Side-chain requirements for a nanobody against a Methanoregula response regulator receiver protein

The site on this Methanoregula receiver protein poses a problem of mixed chemistry. Two neighboring phenylalanines offer a nonpolar surface, but glutamine, histidine and arginine lie around them, so a binder must cover the rings while accommodating polar and charged groups. All structures and binding outcomes here come from computation, not experiment.

Target: MDKIAVIDDDPSIVEVFSQTLTFFGYDTCTFTDPAVALASLPCEDPAPSLILLDLMMSPITGLQFLEEQKKSTSINGIPVIIVSAWDLPPEDRQRFGGVIADVIRKPVHPRDLAGCIQTALDREKTGSADQQ

Starting nanobody: QVQLVESGGGSVQAGGSLRLSCAASGSTDSIGAMAWFRQAPGKGREGVAVIFDDGFAGDAVKGRFTISQDNAKNTLYLQMNSLKPEDTAMYYCAALLEEDGYTRIARADSYDYWGQGTQVTVSS

Numbering is sequential along each chain, not by an antibody scheme. In the starting model, the binder's CDR2 lies against target Phe23, Phe24 and Arg111, while CDR3 reaches target Val16, Gln19, Phe23, His109 and Pro110. All mutations are in the binder, and each trial is compared with the parent, the best design up to that point.

Trial 1. The Arg104 to Asn substitution greatly enhances predicted affinity. In CDR3, the arginine only rests against target Val16. Asparagine keeps that contact and adds a hydrogen bond to target Gln19, while binder Ile105 gains target Phe24. A short, neutral amide probably suits this helix better than a long cation. The variant becomes the parent.

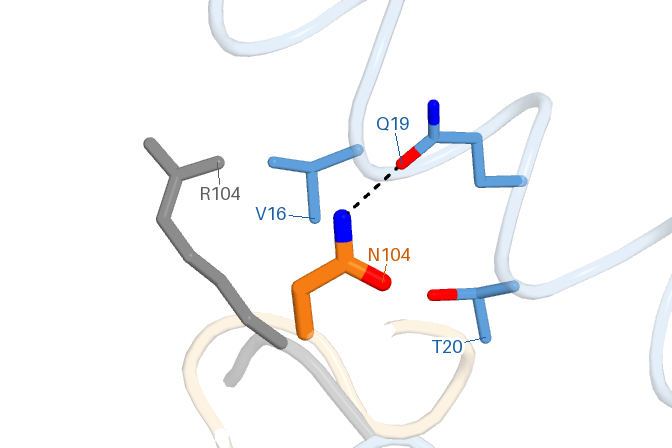
Arg104 to Asn beside target Val16, Gln19 and Thr20, with the old side chain gray, the new one orange and target residues blue. Dashes in these pictures mark polar contacts in a single prediction; the text follows the consensus of the predictions, so the two can differ.

Trial 2. Taken on its own, Gly58 to Lys appears to disfavor binding in the model. This CDR2 glycine grazes target Phe23 and Phe24, whereas lysine lies against Phe24 and hydrogen-bonds to target Tyr26 and Gln118. Binder Phe56 loses target Phe24, but the contacts do not clearly explain the decline. The parent is kept.

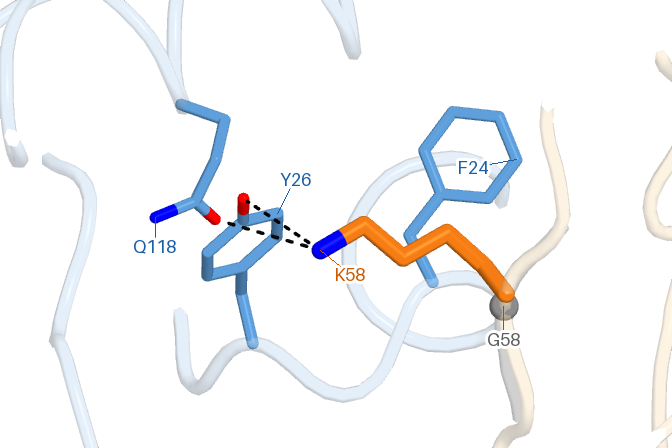
Gly58 to Lys with target Phe24, Tyr26 and Gln118.

Trial 3. Given Phe52 to Tyr, Phe56 to Val, Tyr102 to Trp and Ile105 to Lys, the variant is expected to fall far short of the parent. No reliable binding geometry emerges. The original residues together cover target Phe23, Phe24 and the stretch from His109 to Arg111. A charge replacing Ile105 among nonpolar neighbors could be costly, but no mutation is isolated, and all are dropped.

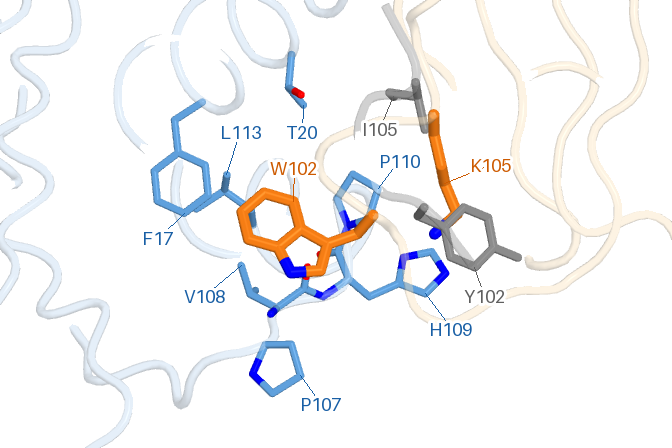
Tyr102 to Trp and Ile105 to Lys, overlaid on the parent's pose near target Thr20, His109 and Pro110.

Trial 4. Phe56 to Gln is predicted to destabilize the complex severely. The parent's CDR2 ring lies against target Phe24, Arg111, Ala114 and Gly115, while the variant cannot be placed with confidence. A flexible polar amide presumably cannot replace a flat, nonpolar face on this helical surface. Phe56 stays.

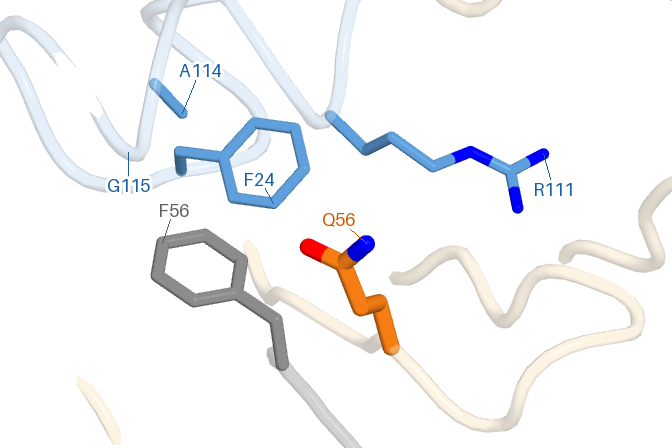
Phe56 to Gln with target Phe24, Arg111, Ala114 and Gly115.

Trial 5. The Thr103 to Gly change hurts predicted binding. Both residues merely skim target Val16, so contacts do not account for the result. Glycine may make CDR3 more flexible and thus costlier to order. The parent is unchanged.

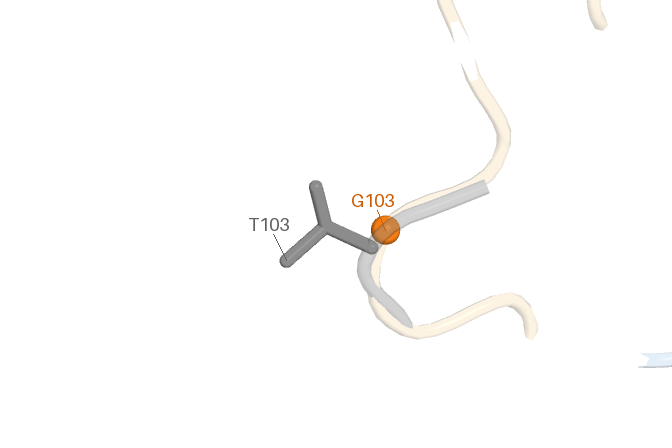
Thr103 to Gly, with no target residue near enough to draw.

Trial 6. The combined Val50 to Ala, Gly58 to Asn, Ile105 to Leu and Tyr111 to His substitutions sharply reduce predicted affinity. In the parent, Val50 and Ile105 both press on target Phe23 and Phe24, while the other two positions are marginal. The variant's placement is uncertain. Shrinking or reshaping the aliphatic cover may loosen the fit, though the cause is unresolved. None is retained.

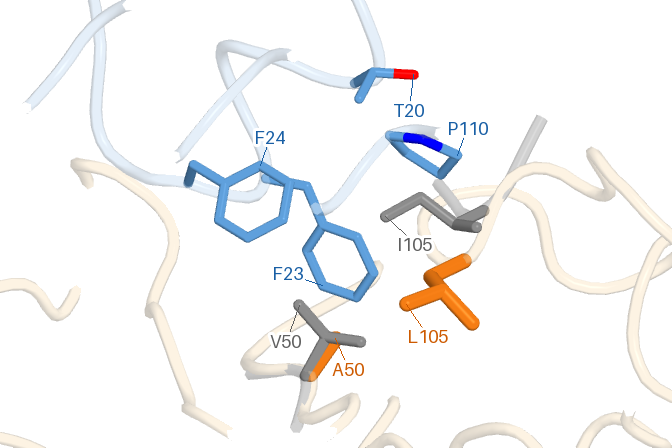
Ile105 to Leu and Val50 to Ala, overlaid on the parent's pose near target Thr20, Phe23, Phe24 and Pro110.

Trial 7. Taken together, Phe56 to Tyr and Ile105 to Phe appear to disfavor binding strongly in the model, which finds no dependable pose. One adds a hydroxyl to the ring beside target Ala114 and Gly115, and the other puts a ring where isoleucine fits against target Phe23, Phe24 and Pro110. Either might crowd the interface. Both are discarded.

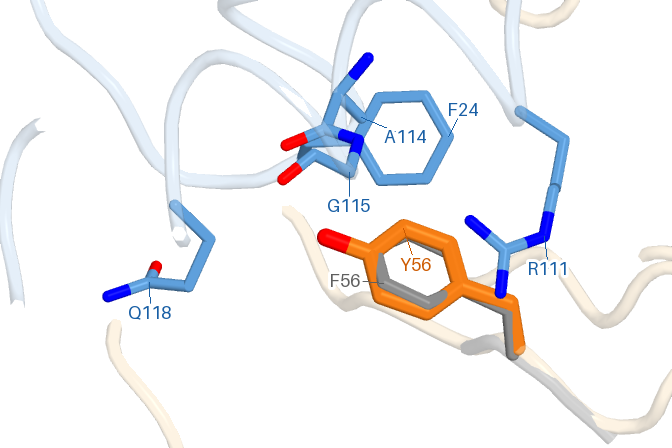
Phe56 to Tyr, overlaid on the parent's pose near target Phe24, Arg111, Ala114 and Gly115.

Trial 8. Given Ala35 to Met and Tyr102 to Leu, the variant is expected to bind much less well than the parent. Met35 in CDR1 makes fuller contact with target Phe23, but Leu102 trades target His109 and Pro110 for Ile13. Binder Glu99 gains a hydrogen bond to target His109, yet binder Phe52 loses target Phe24 and Pro110, and binder Phe56 loses target Ala114. The lost aromatic packing seems to outweigh the gains. The parent stands.

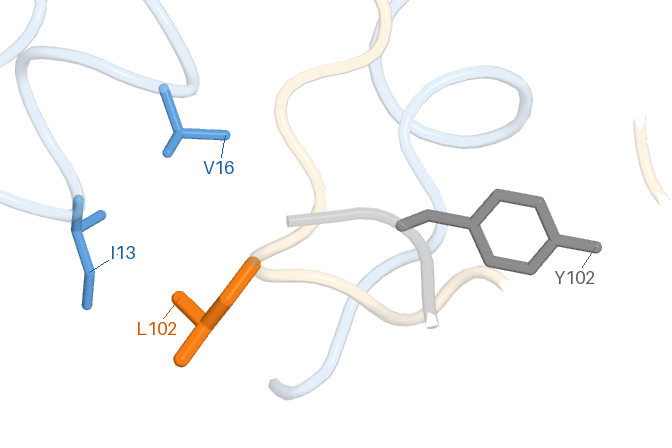
Tyr102 to Leu near target Ile13 and Val16, with the parent overlaid on the new pose.

Trial 9. Gly58 to Lys, Leu97 to Val, Arg107 to Leu and Tyr111 to Trp jointly stabilize the predicted complex. Lys58 again hydrogen-bonds to target Tyr26 and Gln118, and it lies against Phe24 and Tyr26. The three CDR3 positions have little or no target contact before or after. Binder Glu99 gains a backbone hydrogen bond to target His109, which binder Phe52 and Tyr102 release, and binder Phe56 again loses target Phe24. Since Lys58 alone is unfavorable in trial 2, the gain seems to need at least one accompanying mutation, perhaps acting through loop shape. All four are carried forward.

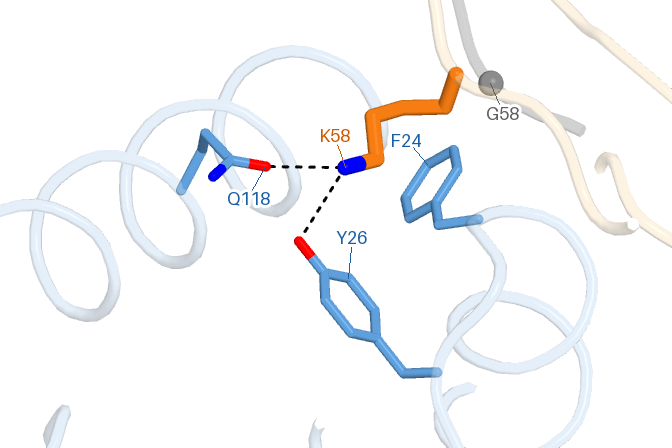
Gly58 to Lys with target Phe24, Tyr26 and Gln118.

Trial 10. The Val50 to Gln, Asp54 to Asn, Glu99 to Asp and Gly101 to Ser changes badly hurt predicted binding, leaving no trustworthy pose. Gln50 brings a polar group to the position facing target Phe23 and Phe24, Asn54 removes the charge that pairs with target Arg111, and Asp99 shortens a side chain that reaches target His109. Gly101 is peripheral. Their separate effects are unknown, and the parent is kept.

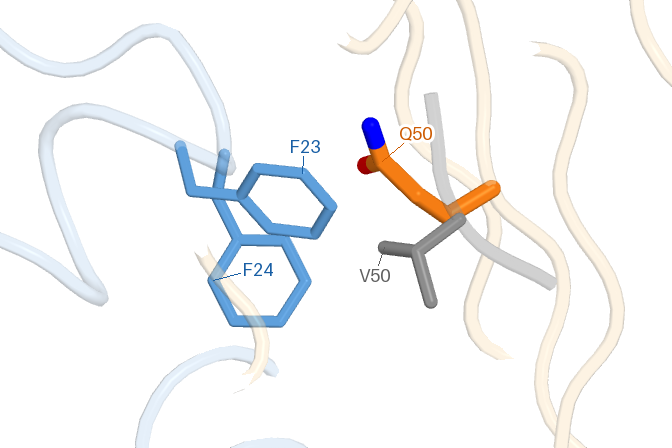
Val50 to Gln with target Phe23 and Phe24.

Trial 11. The Phe52 to Tyr and Asn104 to Tyr substitutions greatly reduce predicted affinity. Tyr52 keeps target Arg111 but loses Phe24 and Pro110, possibly because its hydroxyl is poorly accommodated. Tyr104 keeps target Val16 but forfeits the hydrogen bond to Gln19. Binder Lys58 also lets go of target Tyr26. Either mutation could be responsible, and neither is adopted.

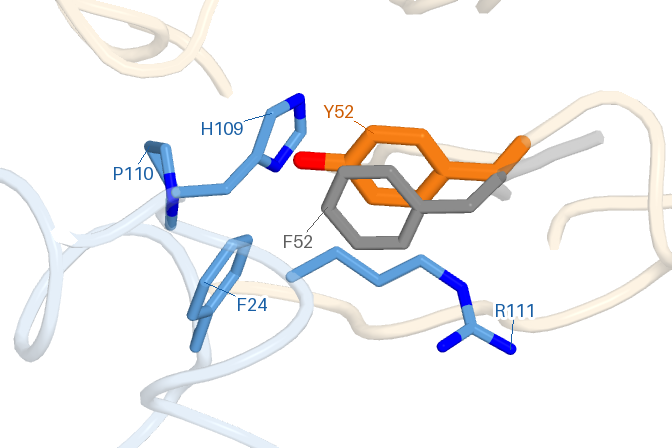
Phe52 to Tyr with target Phe24, His109, Pro110 and Arg111.

Trial 12. As a group, Asp59 to Phe, Glu99 to Ser, Asn104 to Ser and Ala106 to Thr appear highly unfavorable for modelled binding. The variant has no well-defined pose. The serines may be too short to reach target His109 and Gln19, and threonine adds bulk where alanine meets target Gln19 and Phe23. Asp59 has only glancing contacts. The set is dropped.

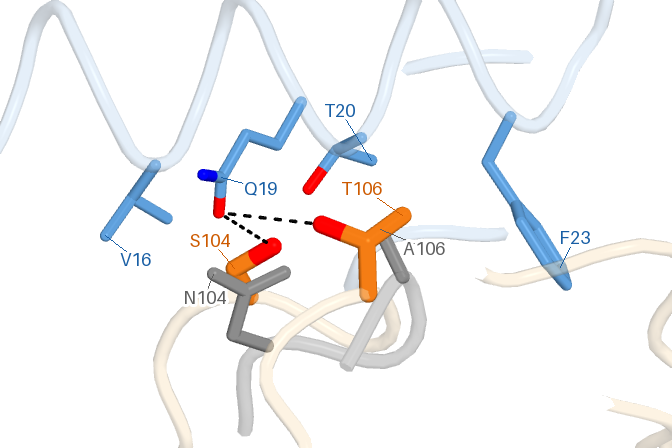
Ala106 to Thr and Asn104 to Ser with target Val16, Gln19, Thr20 and Phe23.

Trial 13. Given Asp100 to Ala and Gly101 to Asp, the variant is expected to surpass the parent. The old CDR3 residues brush the target around His109, and the new ones make no lasting contact. Binder Phe52 regains target His109, and binder Tyr102 leaves target Pro107 and settles on His109 and Pro110, while binder Glu99 loses its backbone hydrogen bond. The benefit is probably indirect, through a repositioned loop. This variant becomes the parent.

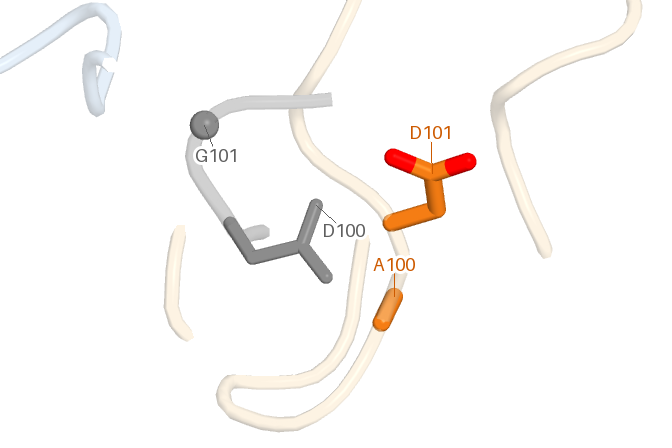
Asp100 to Ala and Gly101 to Asp, with the parent overlaid on the new pose and no target residue near enough to draw.

Trial 14. Tyr102 to Asn, Asn104 to Trp, Ala106 to Val and Leu107 to Phe are predicted to destabilize the complex markedly. No credible placement results. The set removes the ring lying on target His109 and Pro110 and enlarges three residues near target Gln19, so lost packing and crowding are both plausible. The parent remains.

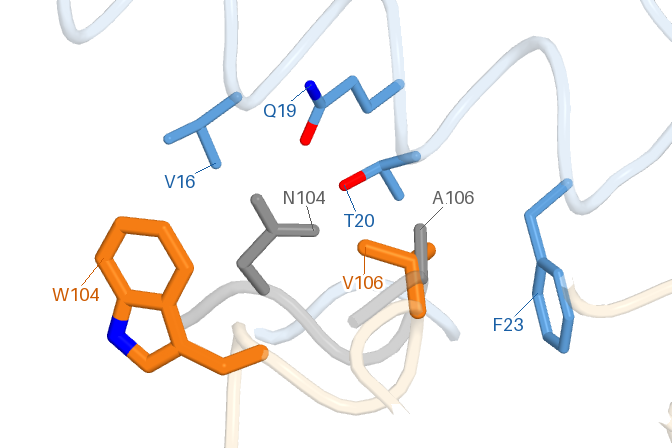
Ala106 to Val and Asn104 to Trp with target Val16, Gln19, Thr20 and Phe23.

Trial 15. The Phe52 to Tyr and Phe56 to Leu changes strongly hurt predicted binding. Tyr52 holds target Phe24 and Arg111 but loses His109 and Pro110, while Leu56 keeps target Ala114 but loses Arg111 and Gly115. Binder Tyr102 also leaves target His109 and Pro110. New contacts from binder Glu99 and Asp101 apparently fail to compensate for the reduced aromatic coverage. Both mutations are dropped.

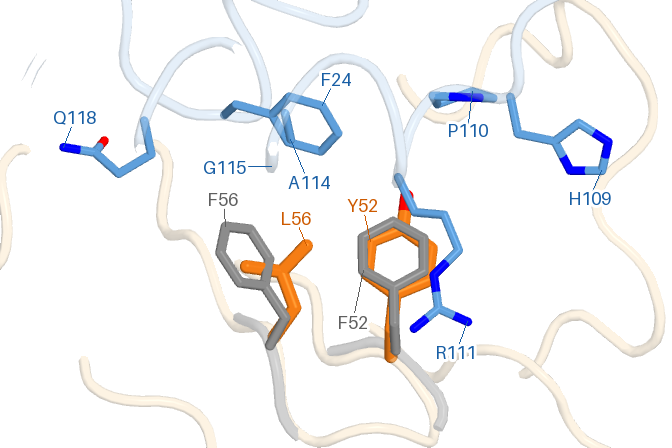
Phe52 to Tyr and Phe56 to Leu with target Phe24, His109, Pro110, Arg111 and Ala114.

The best design overall is that of trial 13, which combines the mutations of trials 1, 9 and 13. It is predicted to bind far better than the starting nanobody, with a confidently modelled interface.

Final nanobody: QVQLVESGGGSVQAGGSLRLSCAASGSTDSIGAMAWFRQAPGKGREGVAVIFDDGFAKDAVKGRFTISQDNAKNTLYLQMNSLKPEDTAMYYCAALVEEADYTNIALADSWDYWGQGTQVTVSS

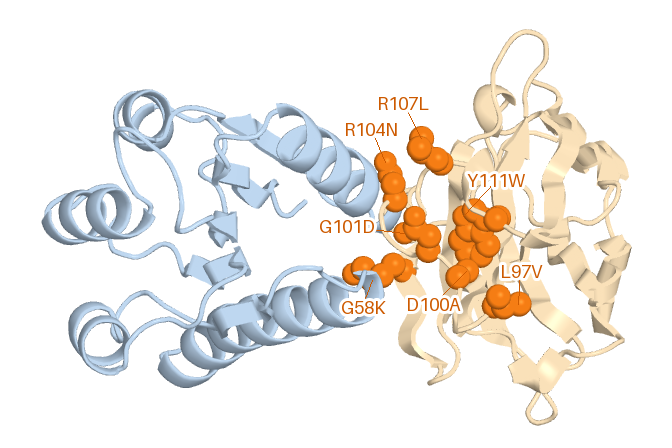
The final complex, with the target pale blue, the binder pale orange and side chains that differ from the start as orange spheres.

The predictions favor nonpolar cover for target Phe23 and Phe24, supplied chiefly by binder Val50, Phe52 and Ile105, with framework Phe37 and Ala60 assisting. Along the target surface from His109 to Gly115, they favor the rings of binder Phe52, Phe56 and Tyr102, with Asp54 forming a salt bridge to target Arg111. Near target Gln19, they favor compact binder residues: Asn104 for the hydrogen bond and Ala106 for packing. Binder Lys58 bonds to target Tyr26 and Gln118, but is favored only alongside other mutations, and CDR3 positions with little target contact also appear to matter.

The predictions argue most directly against glutamine at binder position 56, glycine at 103 and arginine at 104. With less certainty, because these mutations occur only in combinations, they discourage tyrosine at 52, other replacements for Phe56, loss of the ring at 102, added bulk at 104 or 106, and replacement of Val50 or Ile105.